Nanobody variants against regulatory protein RecX

Target, regulatory protein RecX from Syntrophotalea carbinolica: MAPRTDAWSSALRLLSRREYSEAMLRERLQRKGFDSDQIEHALERCRSYNYVNDERFARIRARQLLASGRAVGPALMADLRHQRIGDSIARKAINDLEEEFSQAEILKDLCQRRFPDFDFQTADDRSRRRVFNYLRRRGFASAVLFQYFSEER

Starting nanobody, numbered sequentially along the chain: QVQLQESGGGLVQPGGSLRLSCAASGFALSDGLMSWVRQAPGEGREWVSSISGPDGTTYYADSVKGRFTIARDNVKNTLYLLMDSLKSDDTAVYYCARFSPDDPIISWGQGTQVTVSS

In silico complex, binder last:
């Protein structure tokens, strides 16, 4: 049911819990039942106070996903699109972070945390498929996977 | 049955050039990731270069970038490694490899020896 407070107060409550893209914040306010005039006024105030900023959102989200290994490459772009970030803003955020994050290092850290006992050379087919399905969903390039798993100590 | 056979190795002086070949059968080169991997005496395997099957994107280790070129001929079903400006550190057995991430198997060739010595 729509809240009885104004759209501005609802926006502040949502933003107190997390960052939003402007489009996602608009959608949440629409679901609460505010009309478009109320929503746009609230969003204008959010923008003027810098409480919503799509460039900032994209950078924070992308950094979190890269640092945790939850999304890289195409999966990272897909996540930002799901958050309703425009392609140019998303590409800029990803490009700005490429110097800081390497898929090879992210993959190494992720495998050490999530699959500490996995050895590609000795694993059975079921174990290899489980690990590779997990990694492919996160967007790692085939070349990066091959580089990591083909090398022998 | 997937088969990979390398050739073209040999003895070469520093600064010299070689072209390695890998004849493939049992699959099309365009269907997977094709790679060159090398192993020096007493060391582990070291990735050298890859080419993506569908789009032909190429990848190189930092140690060979600018000196080595990976290429393929989809008609002959043959993978190549063109090596220029060879150094003693390039001495190794060079393996051709096929990787399919869907069925995560690496298929290896038998290797071809490259020796860079004055």
């Amino acid at each position: 049911m729509a809240p009885r407070t104004d759209a501005w107060s609802s926006a502040l409550r949502l933003l107190s819990r997390r960052e939003y893209s402007e489009a996602m914040l608009r959608e949440r306010l629409q679901r609460k039942g505010f009309d478009s005039d109320q929503i746009e006024h609230a969003l204008e105030r959010c923008r003027s106070y810098n409480y919503v900023n799509d460039e900032r959102f994209a950078r924070i989200r992308a950094r979190q996903l890269l640092a945790s290994g939850r999304a890289v490459g195409p999966a990272l772009m897909a996540d930002l699109r799901h958050q309703r970030i425009g392609d140019s803003i998303a590409r800029k955020a990803i490009n700005d972070l490429e110097e800081e994050f390497s898929q090879a290092e992210i993959l190494k850290d992720l495998c050490q945390r999530r699959f500490p006992d996995f050895d590609f050379q000795t694993a059975d087919d079921r174990s290899r498929r489980r690990v590779f399905n997990y990694l492919r969903r996160r967007g790692f390039a085939s070349a990066v996977l091959f580089q990591y798993f083909s090398e022998e100590r | 049955q997937v088969q990979l056979q390398e050739s073209g190795g040999g003895l070469v002086q520093p600064g010299g050039s070689l072209r390695l070949s890998c004849a493939a059968s049992g699959f099309a080169l365009s269907d997977g990731l094709m790679s060159w991997v090398r192993q020096a005496p007493g060391e582990g395997r070291e990735w050298v270069s890859s080419i993506s099957g569908p789009d032909g994107t190429t990848y190189y280790a930092d140690s060979v970038k600018g000196r080595f070129t990976i290429a393929r001929d989809n008609v002959k079903n043959t993978l190549y490694l063109l090596m220029d400006s060879l150094k003693s550190d390039d001495t190794a057995v060079y393996y051709c490899a096929r990787f399919s991430p869907d069925d995560p198997i690496i298929s290896w060739g038998q290797g071809t020896q490259v020796t860079v010595s004055s």

All structures and binding outcomes here are computer predictions rather than measurements.

The first mutant carries P104V in the binder's CDR3, and is predicted to bind about as well as the starting design. Pro104 packs against target Arg128, Arg129 and Phe132 and makes a backbone hydrogen bond to Arg128. Valine keeps the packing and adds target Phe120, but loses the hydrogen bond, and binder Asp102 and Asp103 give up their salt bridges. The gains and losses may cancel. Proline stays.

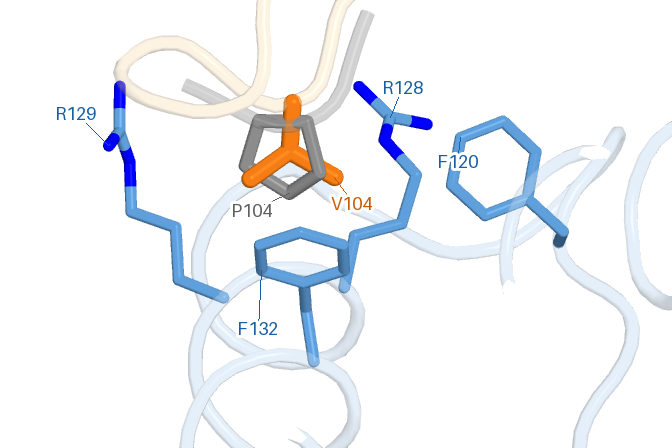
P104V beside target Phe120, Arg128, Arg129 and Phe132, with the old side chain gray, the new one orange and target residues blue. Dashes in these pictures mark polar contacts in a single prediction; some don't hold up in repeat predictions, and the text doesn't count them.

Next is S52N in CDR2, and its predicted binding is far weaker than that of the best design so far, still the starting sequence. Binder Ser52 has no steady contact with the target, yet with asparagine there the nanobody cannot be placed with confidence. The contacts do not explain the drop, and the edit is set aside.

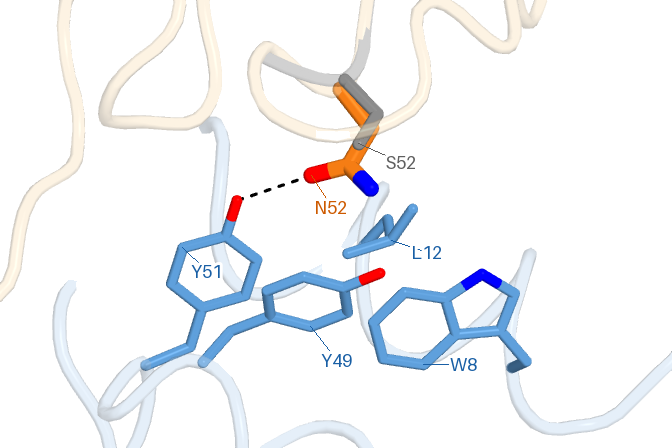
S52N with target Trp8, Leu12, Tyr49 and Tyr51, the old binder overlaid on the new pose.

For the mutant combining S50F, D103S and I106V, we expect binding to be far weaker than for the best design so far. Before the edits, binder Ser50 only grazes target Phe146, binder Asp103 forms a salt bridge with target Arg129, and binder Ile106 rests on target Phe120, Phe146 and Ser150. No reliable pose remains afterward. Crowding, lost charge pairing and thinner packing are all possible causes that this mutant cannot separate. None of the edits is kept.

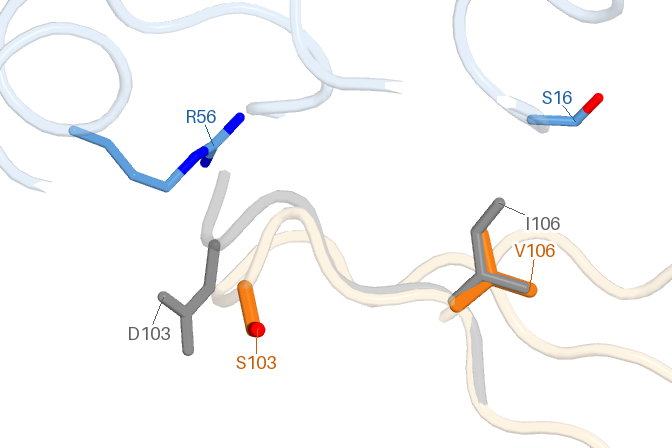
I106V and D103S with target Ser16 and Arg56, the old binder overlaid on the new pose.

P104L on the binder leaves predicted binding flat against the best design so far. Leucine covers the same target residues as proline, Arg128, Arg129 and Phe132, without the backbone hydrogen bond. The salt bridges of binder Asp102 and Asp103 disappear again, while binder Arg45 and Pro101 gain backbone hydrogen bonds to target Glu152 and Arg136, respectively. In this background the site seems to accept several aliphatic side chains. Proline is retained.

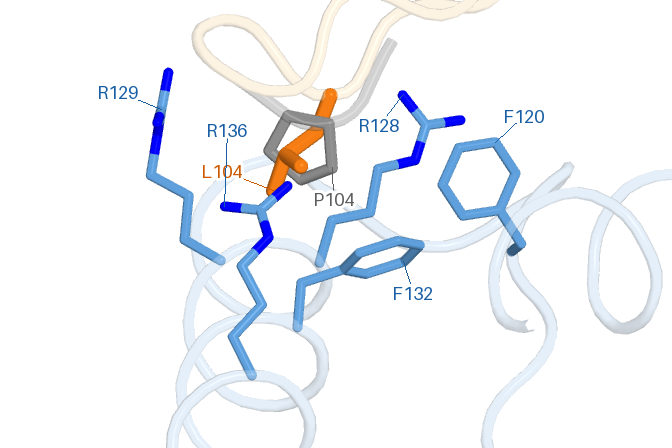
P104L among target Phe120, Arg128, Arg129, Phe132 and Arg136.

With L33I, F99V and I106Y together, predicted affinity is greatly diminished versus the best design so far. Binder Leu33 in CDR1 and Phe99 and Ile106 in CDR3 all converge on target Phe146, and the mutant has no trustworthy pose. Reshaping several walls of one hydrophobic pocket plausibly spoils the fit around that ring, though no single edit can be blamed. All are dropped.

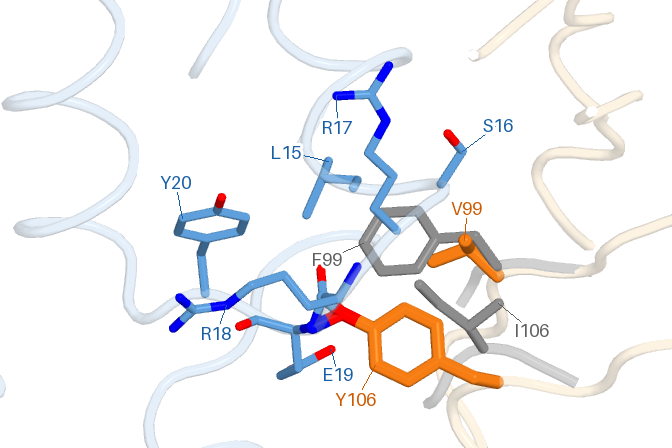
I106Y and F99V with target Leu15, Ser16, Arg17, Arg18, Glu19 and Tyr20, the old binder overlaid on the new pose.

Y59M in CDR2 is predicted to make a poorer binder than the best design so far. Binder Tyr59 lies against target Ala143, and with methionine the placement of the nanobody becomes uncertain. A flat, rigid ring may cover this small helical residue better than a flexible chain does. Tyrosine stays.

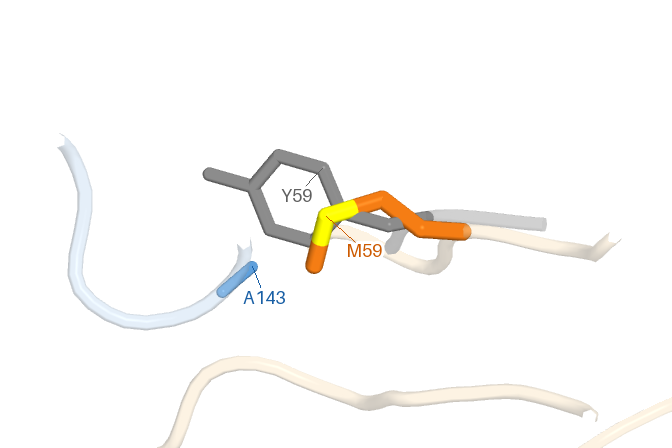
Y59M with target Ala143.

The next mutant is F99L in CDR3, and its computed binding is on par with that of the best design so far. Leucine preserves the packing against target Phe132 and Phe146 and adds target Ser142, which suggests that an aromatic ring is not essential here. Polar contacts shift in the framework: binder Arg45 trades its salt bridge with target Glu152 for a hydrogen bond to target Gln121, and binder Glu46 pairs with target Arg153. The edit is not carried forward.

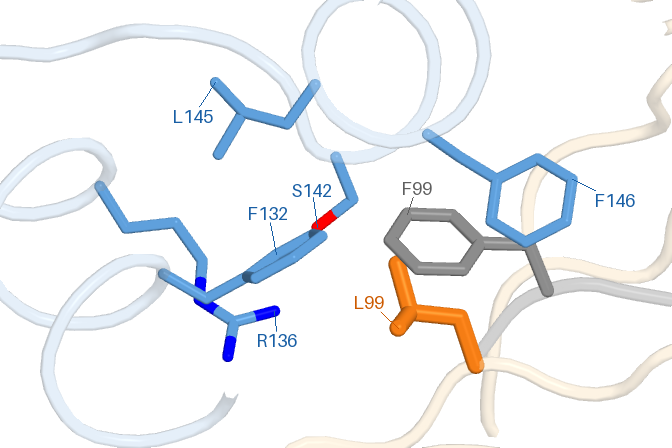
F99L among target Phe132, Arg136, Ser142, Leu145 and Phe146.

For D31G, T58P and I105G, one edit in each CDR, we expect far weaker binding than for the best design so far. None of the original residues touches the target steadily, and the mutant finds no dependable pose, so contacts offer no explanation. Glycine loosens a backbone and proline restricts it, so altered loop shapes are one possibility. The edits are discarded.

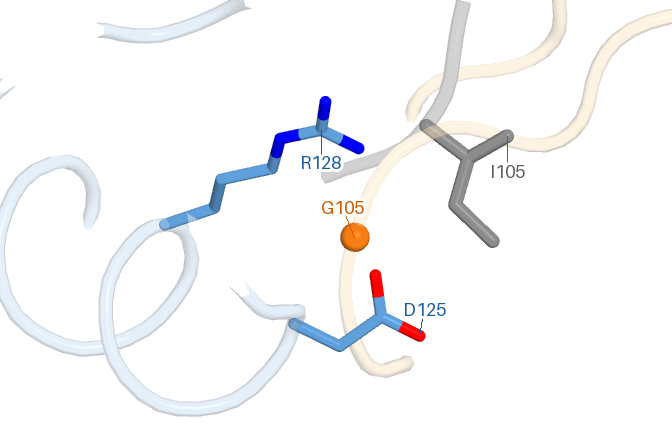
I105G with target Asp125 and Arg128.

A97I, P101T and P104W, all in CDR3, send predicted binding sharply down from the best design so far. Binder Ala97 sits against target Phe146, binder Pro101 against target Arg136, and binder Pro104 against target Arg128, Arg129 and Phe132. The mutant cannot be placed reliably. Isoleucine and tryptophan may be too bulky for these packed sites, but no edit is tested alone, and none is kept.

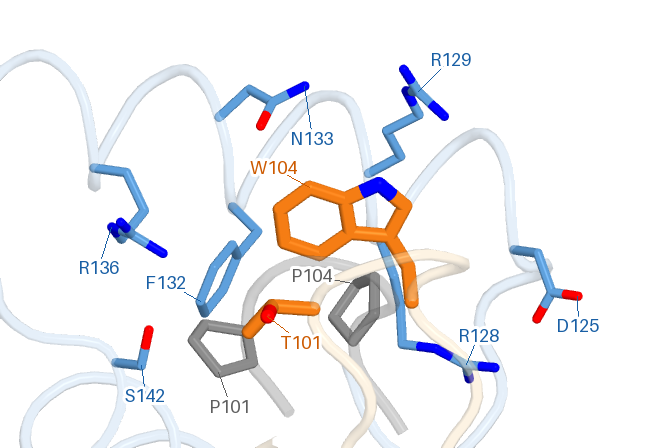
P104W and P101T with target Asp125, Arg128, Arg129, Phe132, Asn133, Arg136 and Ser142.

With P101E, predicted affinity improves over the best design so far. Binder Pro101 simply leans on target Arg136. Glutamate makes a backbone hydrogen bond to that arginine, and both packs against and hydrogen bonds to target Ser142. Replacing proline frees the backbone and supplies a hydrogen bond acceptor, which apparently outweighs the lost salt bridge between binder Asp102 and target Arg136. This mutant becomes the best design so far.

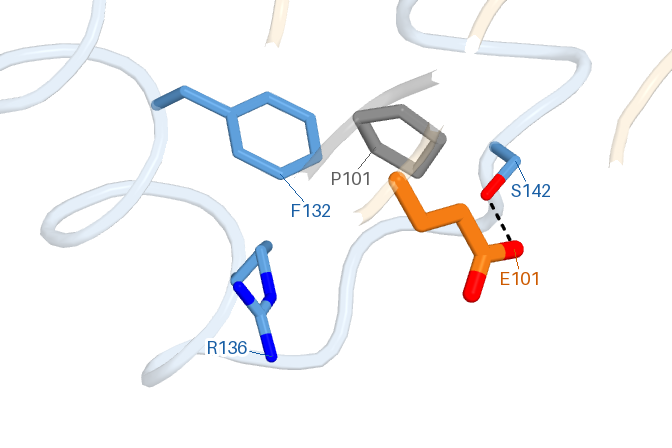
P101E beside target Phe132, Arg136 and Ser142.

P104V is now assessed on top of P101E, and its predicted binding is far weaker than that of the best design so far. Binder Pro104 still nestles against target Arg128, Arg129 and Phe132 in the parent, whereas the valine mutant has no convincing pose. The same edit is neutral in the starting design, so its effect appears to depend on the rest of the loop. Perhaps losing both prolines leaves this version of CDR3 too flexible. The edit is not kept here.

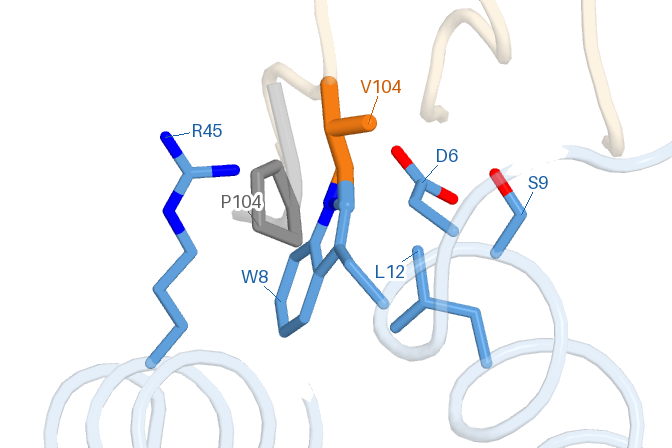
P104V with target Asp6, Trp8, Ser9, Leu12 and Arg45, the old binder overlaid on the new pose.

G53P, P104V and I105T together are predicted to make a better binder than the best design so far. Binder Val104 holds proline's contacts with target Arg128, Arg129 and Phe132, reaches target Phe120, and makes a backbone hydrogen bond to target Arg128. Binder Phe99 gains target Phe120 and Phe149, and binder Glu101 gains a salt bridge with target Arg136 while ceasing to pack against target Ser142.

Binder position 53 in CDR2 has no steady contact before or after, and position 105 only brushes target Phe120 and Arg128 either way. Since P104V alone fares so poorly in the same parent, one or both companion edits presumably help indirectly, perhaps through loop shape. All three join P101E in the best design so far.

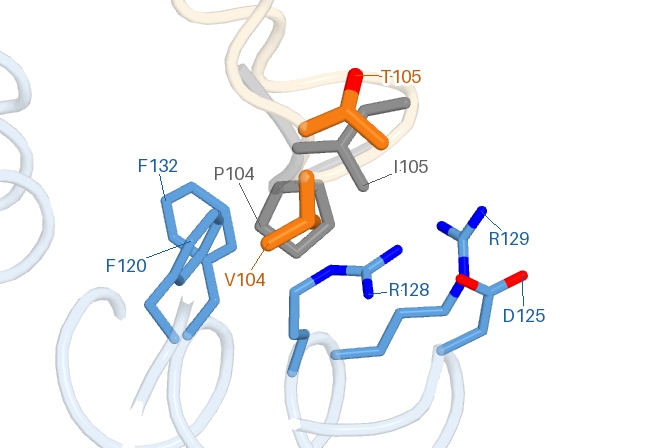
P104V and I105T among target Phe120, Asp125, Arg128, Arg129 and Phe132.

Next comes I106M in CDR3, whose modelled binding is weaker than that of the best design so far. Isoleucine packs against target Phe120 and Phe146, and methionine also reaches target Phe149 and Ser150. However, binder Phe99 loses target Phe120 and Phe149, and binder Trp108 loses target Ser150. The longer chain seems to gain its contacts at its neighbors' expense. Isoleucine stays.

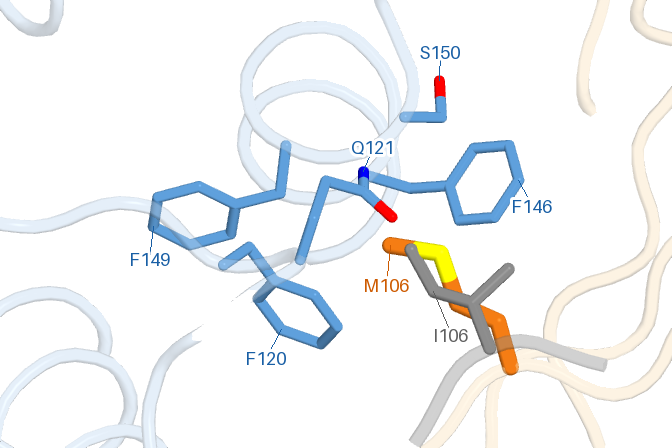
I106M among target Phe120, Gln121, Phe146, Phe149 and Ser150.

For the D102E mutant, we expect binding on par with the best design so far. Either residue at this CDR3 position makes a backbone hydrogen bond to target Arg129, which may be why side chain length matters little. Binder Arg45 loses its contacts with target Ser150 and Glu152 at no evident cost. Aspartate is retained.

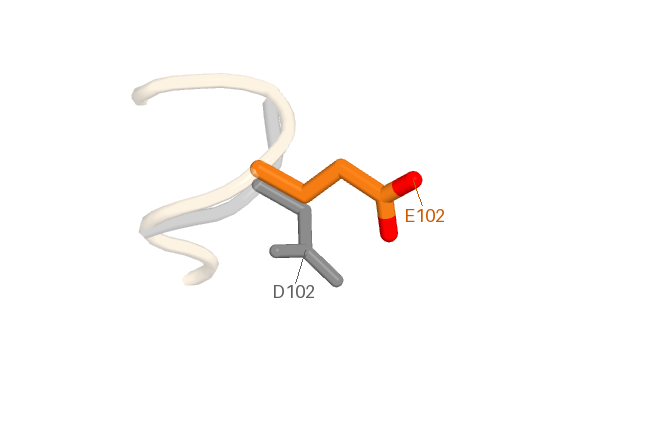
D102E, with no target residue close enough to be drawn.

D103E on the binder nudges predicted binding slightly up from the best design so far. Binder Asp103 in CDR3 now only skims target Arg128 and Arg129, whereas Glu103 makes a backbone hydrogen bond to that Arg129. The charge is unchanged, so the small gain may come from a better seating of the loop. The edit is carried forward.

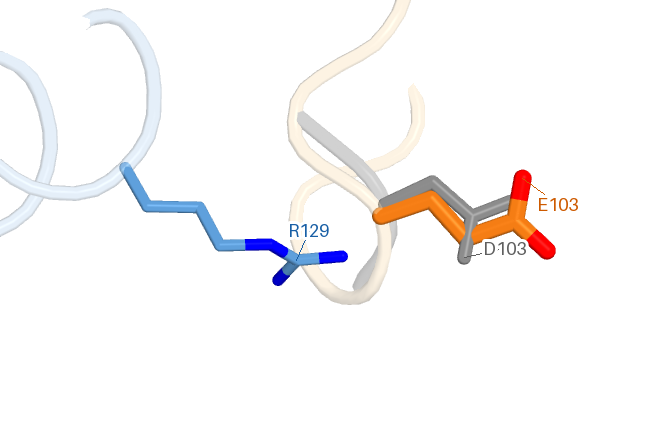
D103E beside target Arg129.

With S100D in CDR3, predicted affinity holds at about the level of the best design so far. Neither serine nor aspartate has a lasting contact with the target. Nearby, binder Glu103 exchanges its backbone hydrogen bond to target Arg129 for a salt bridge with the same residue, apparently an even trade. Serine stays.

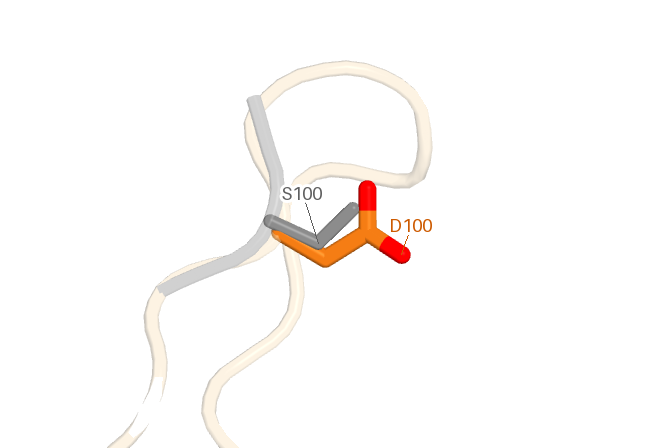
S100D, with no target residue near enough to be shown.

V104E is predicted to make a far poorer binder than the best design so far. Binder Val104 is tucked against target Phe120, Arg128, Arg129 and Phe132. Glutamate gives up that packing and turns to target Asn133 and Arg136, with a hydrogen bond to the first and a salt bridge to the second, while its backbone hydrogen bond moves to target Arg129. Binder Phe99 also loses target Phe120. A charged group probably suits the aromatic patch poorly, and the new polar contacts do not appear to compensate. The edit is dropped.

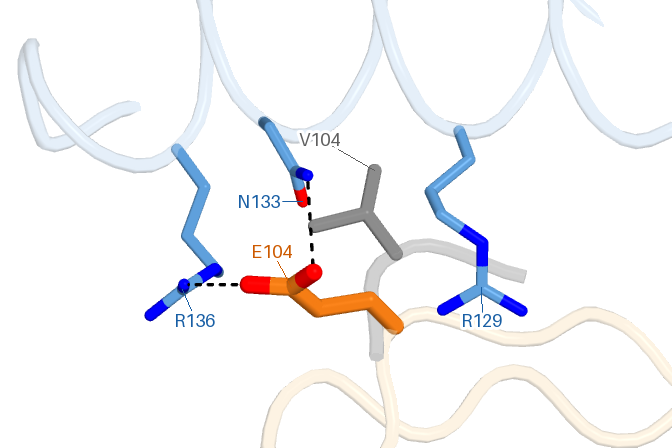
V104E with target Arg129, Asn133 and Arg136, the old binder overlaid on the new pose.

In the V104I mutant, computed binding is slightly weaker than that of the best design so far. Isoleucine touches the same target residues as valine, but loses the backbone hydrogen bond to target Arg128, and binder Glu103 loses its own to target Arg129. The extra carbon may hold the loop a little off the helix. Valine stays.

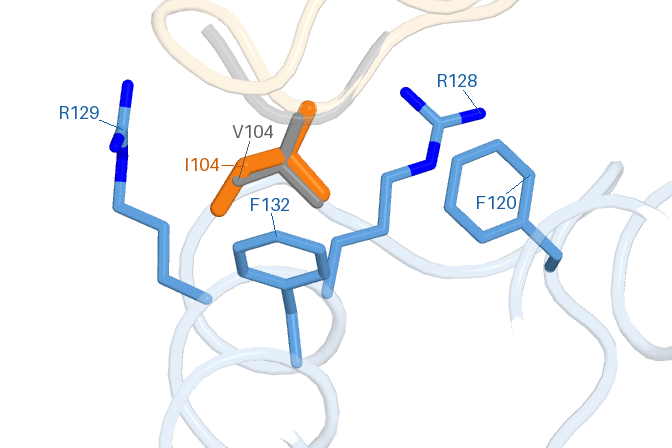
V104I among target Phe120, Arg128, Arg129 and Phe132.

The best design overall carries G53P, P101E, D103E, P104V and I105T. It is predicted to bind far better than the starting design, with moderate confidence in the modelled interface.

Final sequence: QVQLQESGGGLVQPGGSLRLSCAASGFALSDGLMSWVRQAPGEGREWVSSISPPDGTTYYADSVKGRFTIARDNVKNTLYLLMDSLKSDDTAVYYCARFSEDEVTISWGQGTQVTVSS

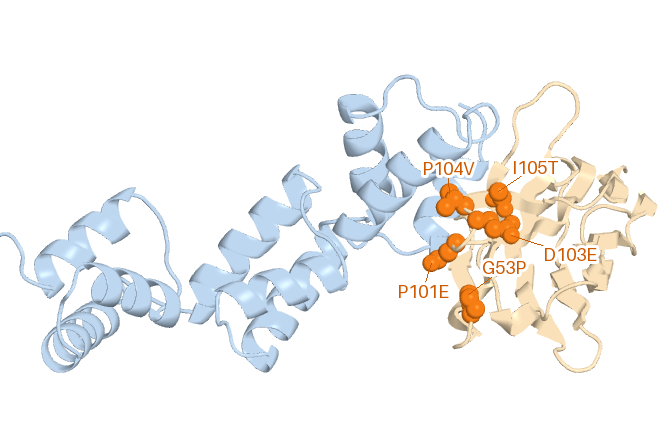
The whole final complex, with the target pale blue, the binder pale orange and the side chains that differ from the start as orange spheres.

The predictions favor a binder that encloses target Phe146 in a largely hydrophobic pocket, built here from Leu33, Ser35, Val37, Trp47, Ala97, Phe99 and Ile106. Binder positions 99 and 106 extend this packing to target Phe120 and Phe149. Phenylalanine suits 99, with leucine about equal in the starting background, and isoleucine is preferred to methionine at 106. At the rim, binder Tyr59 is preferred to methionine against target Ala143, while framework Arg45 and Trp108 meet target Glu152 and Ser150.

Along the target helix bearing Arg128, Arg129 and Arg136, the predictions favor glutamate at binder position 101 to engage target Arg136 and Ser142, and backbone hydrogen bonds from binder positions 102 to 104. Either acidic residue serves at 102, and glutamate has a slight edge at 103. Position 104 does best with a compact nonpolar side chain, with valine favored only in the company of binder Pro53 and Thr105. The predictions argue against glutamate at binder position 104, asparagine at 52, reshaping several pocket residues at once, and assuming that an edit tolerated in one version of CDR3 will be tolerated in another.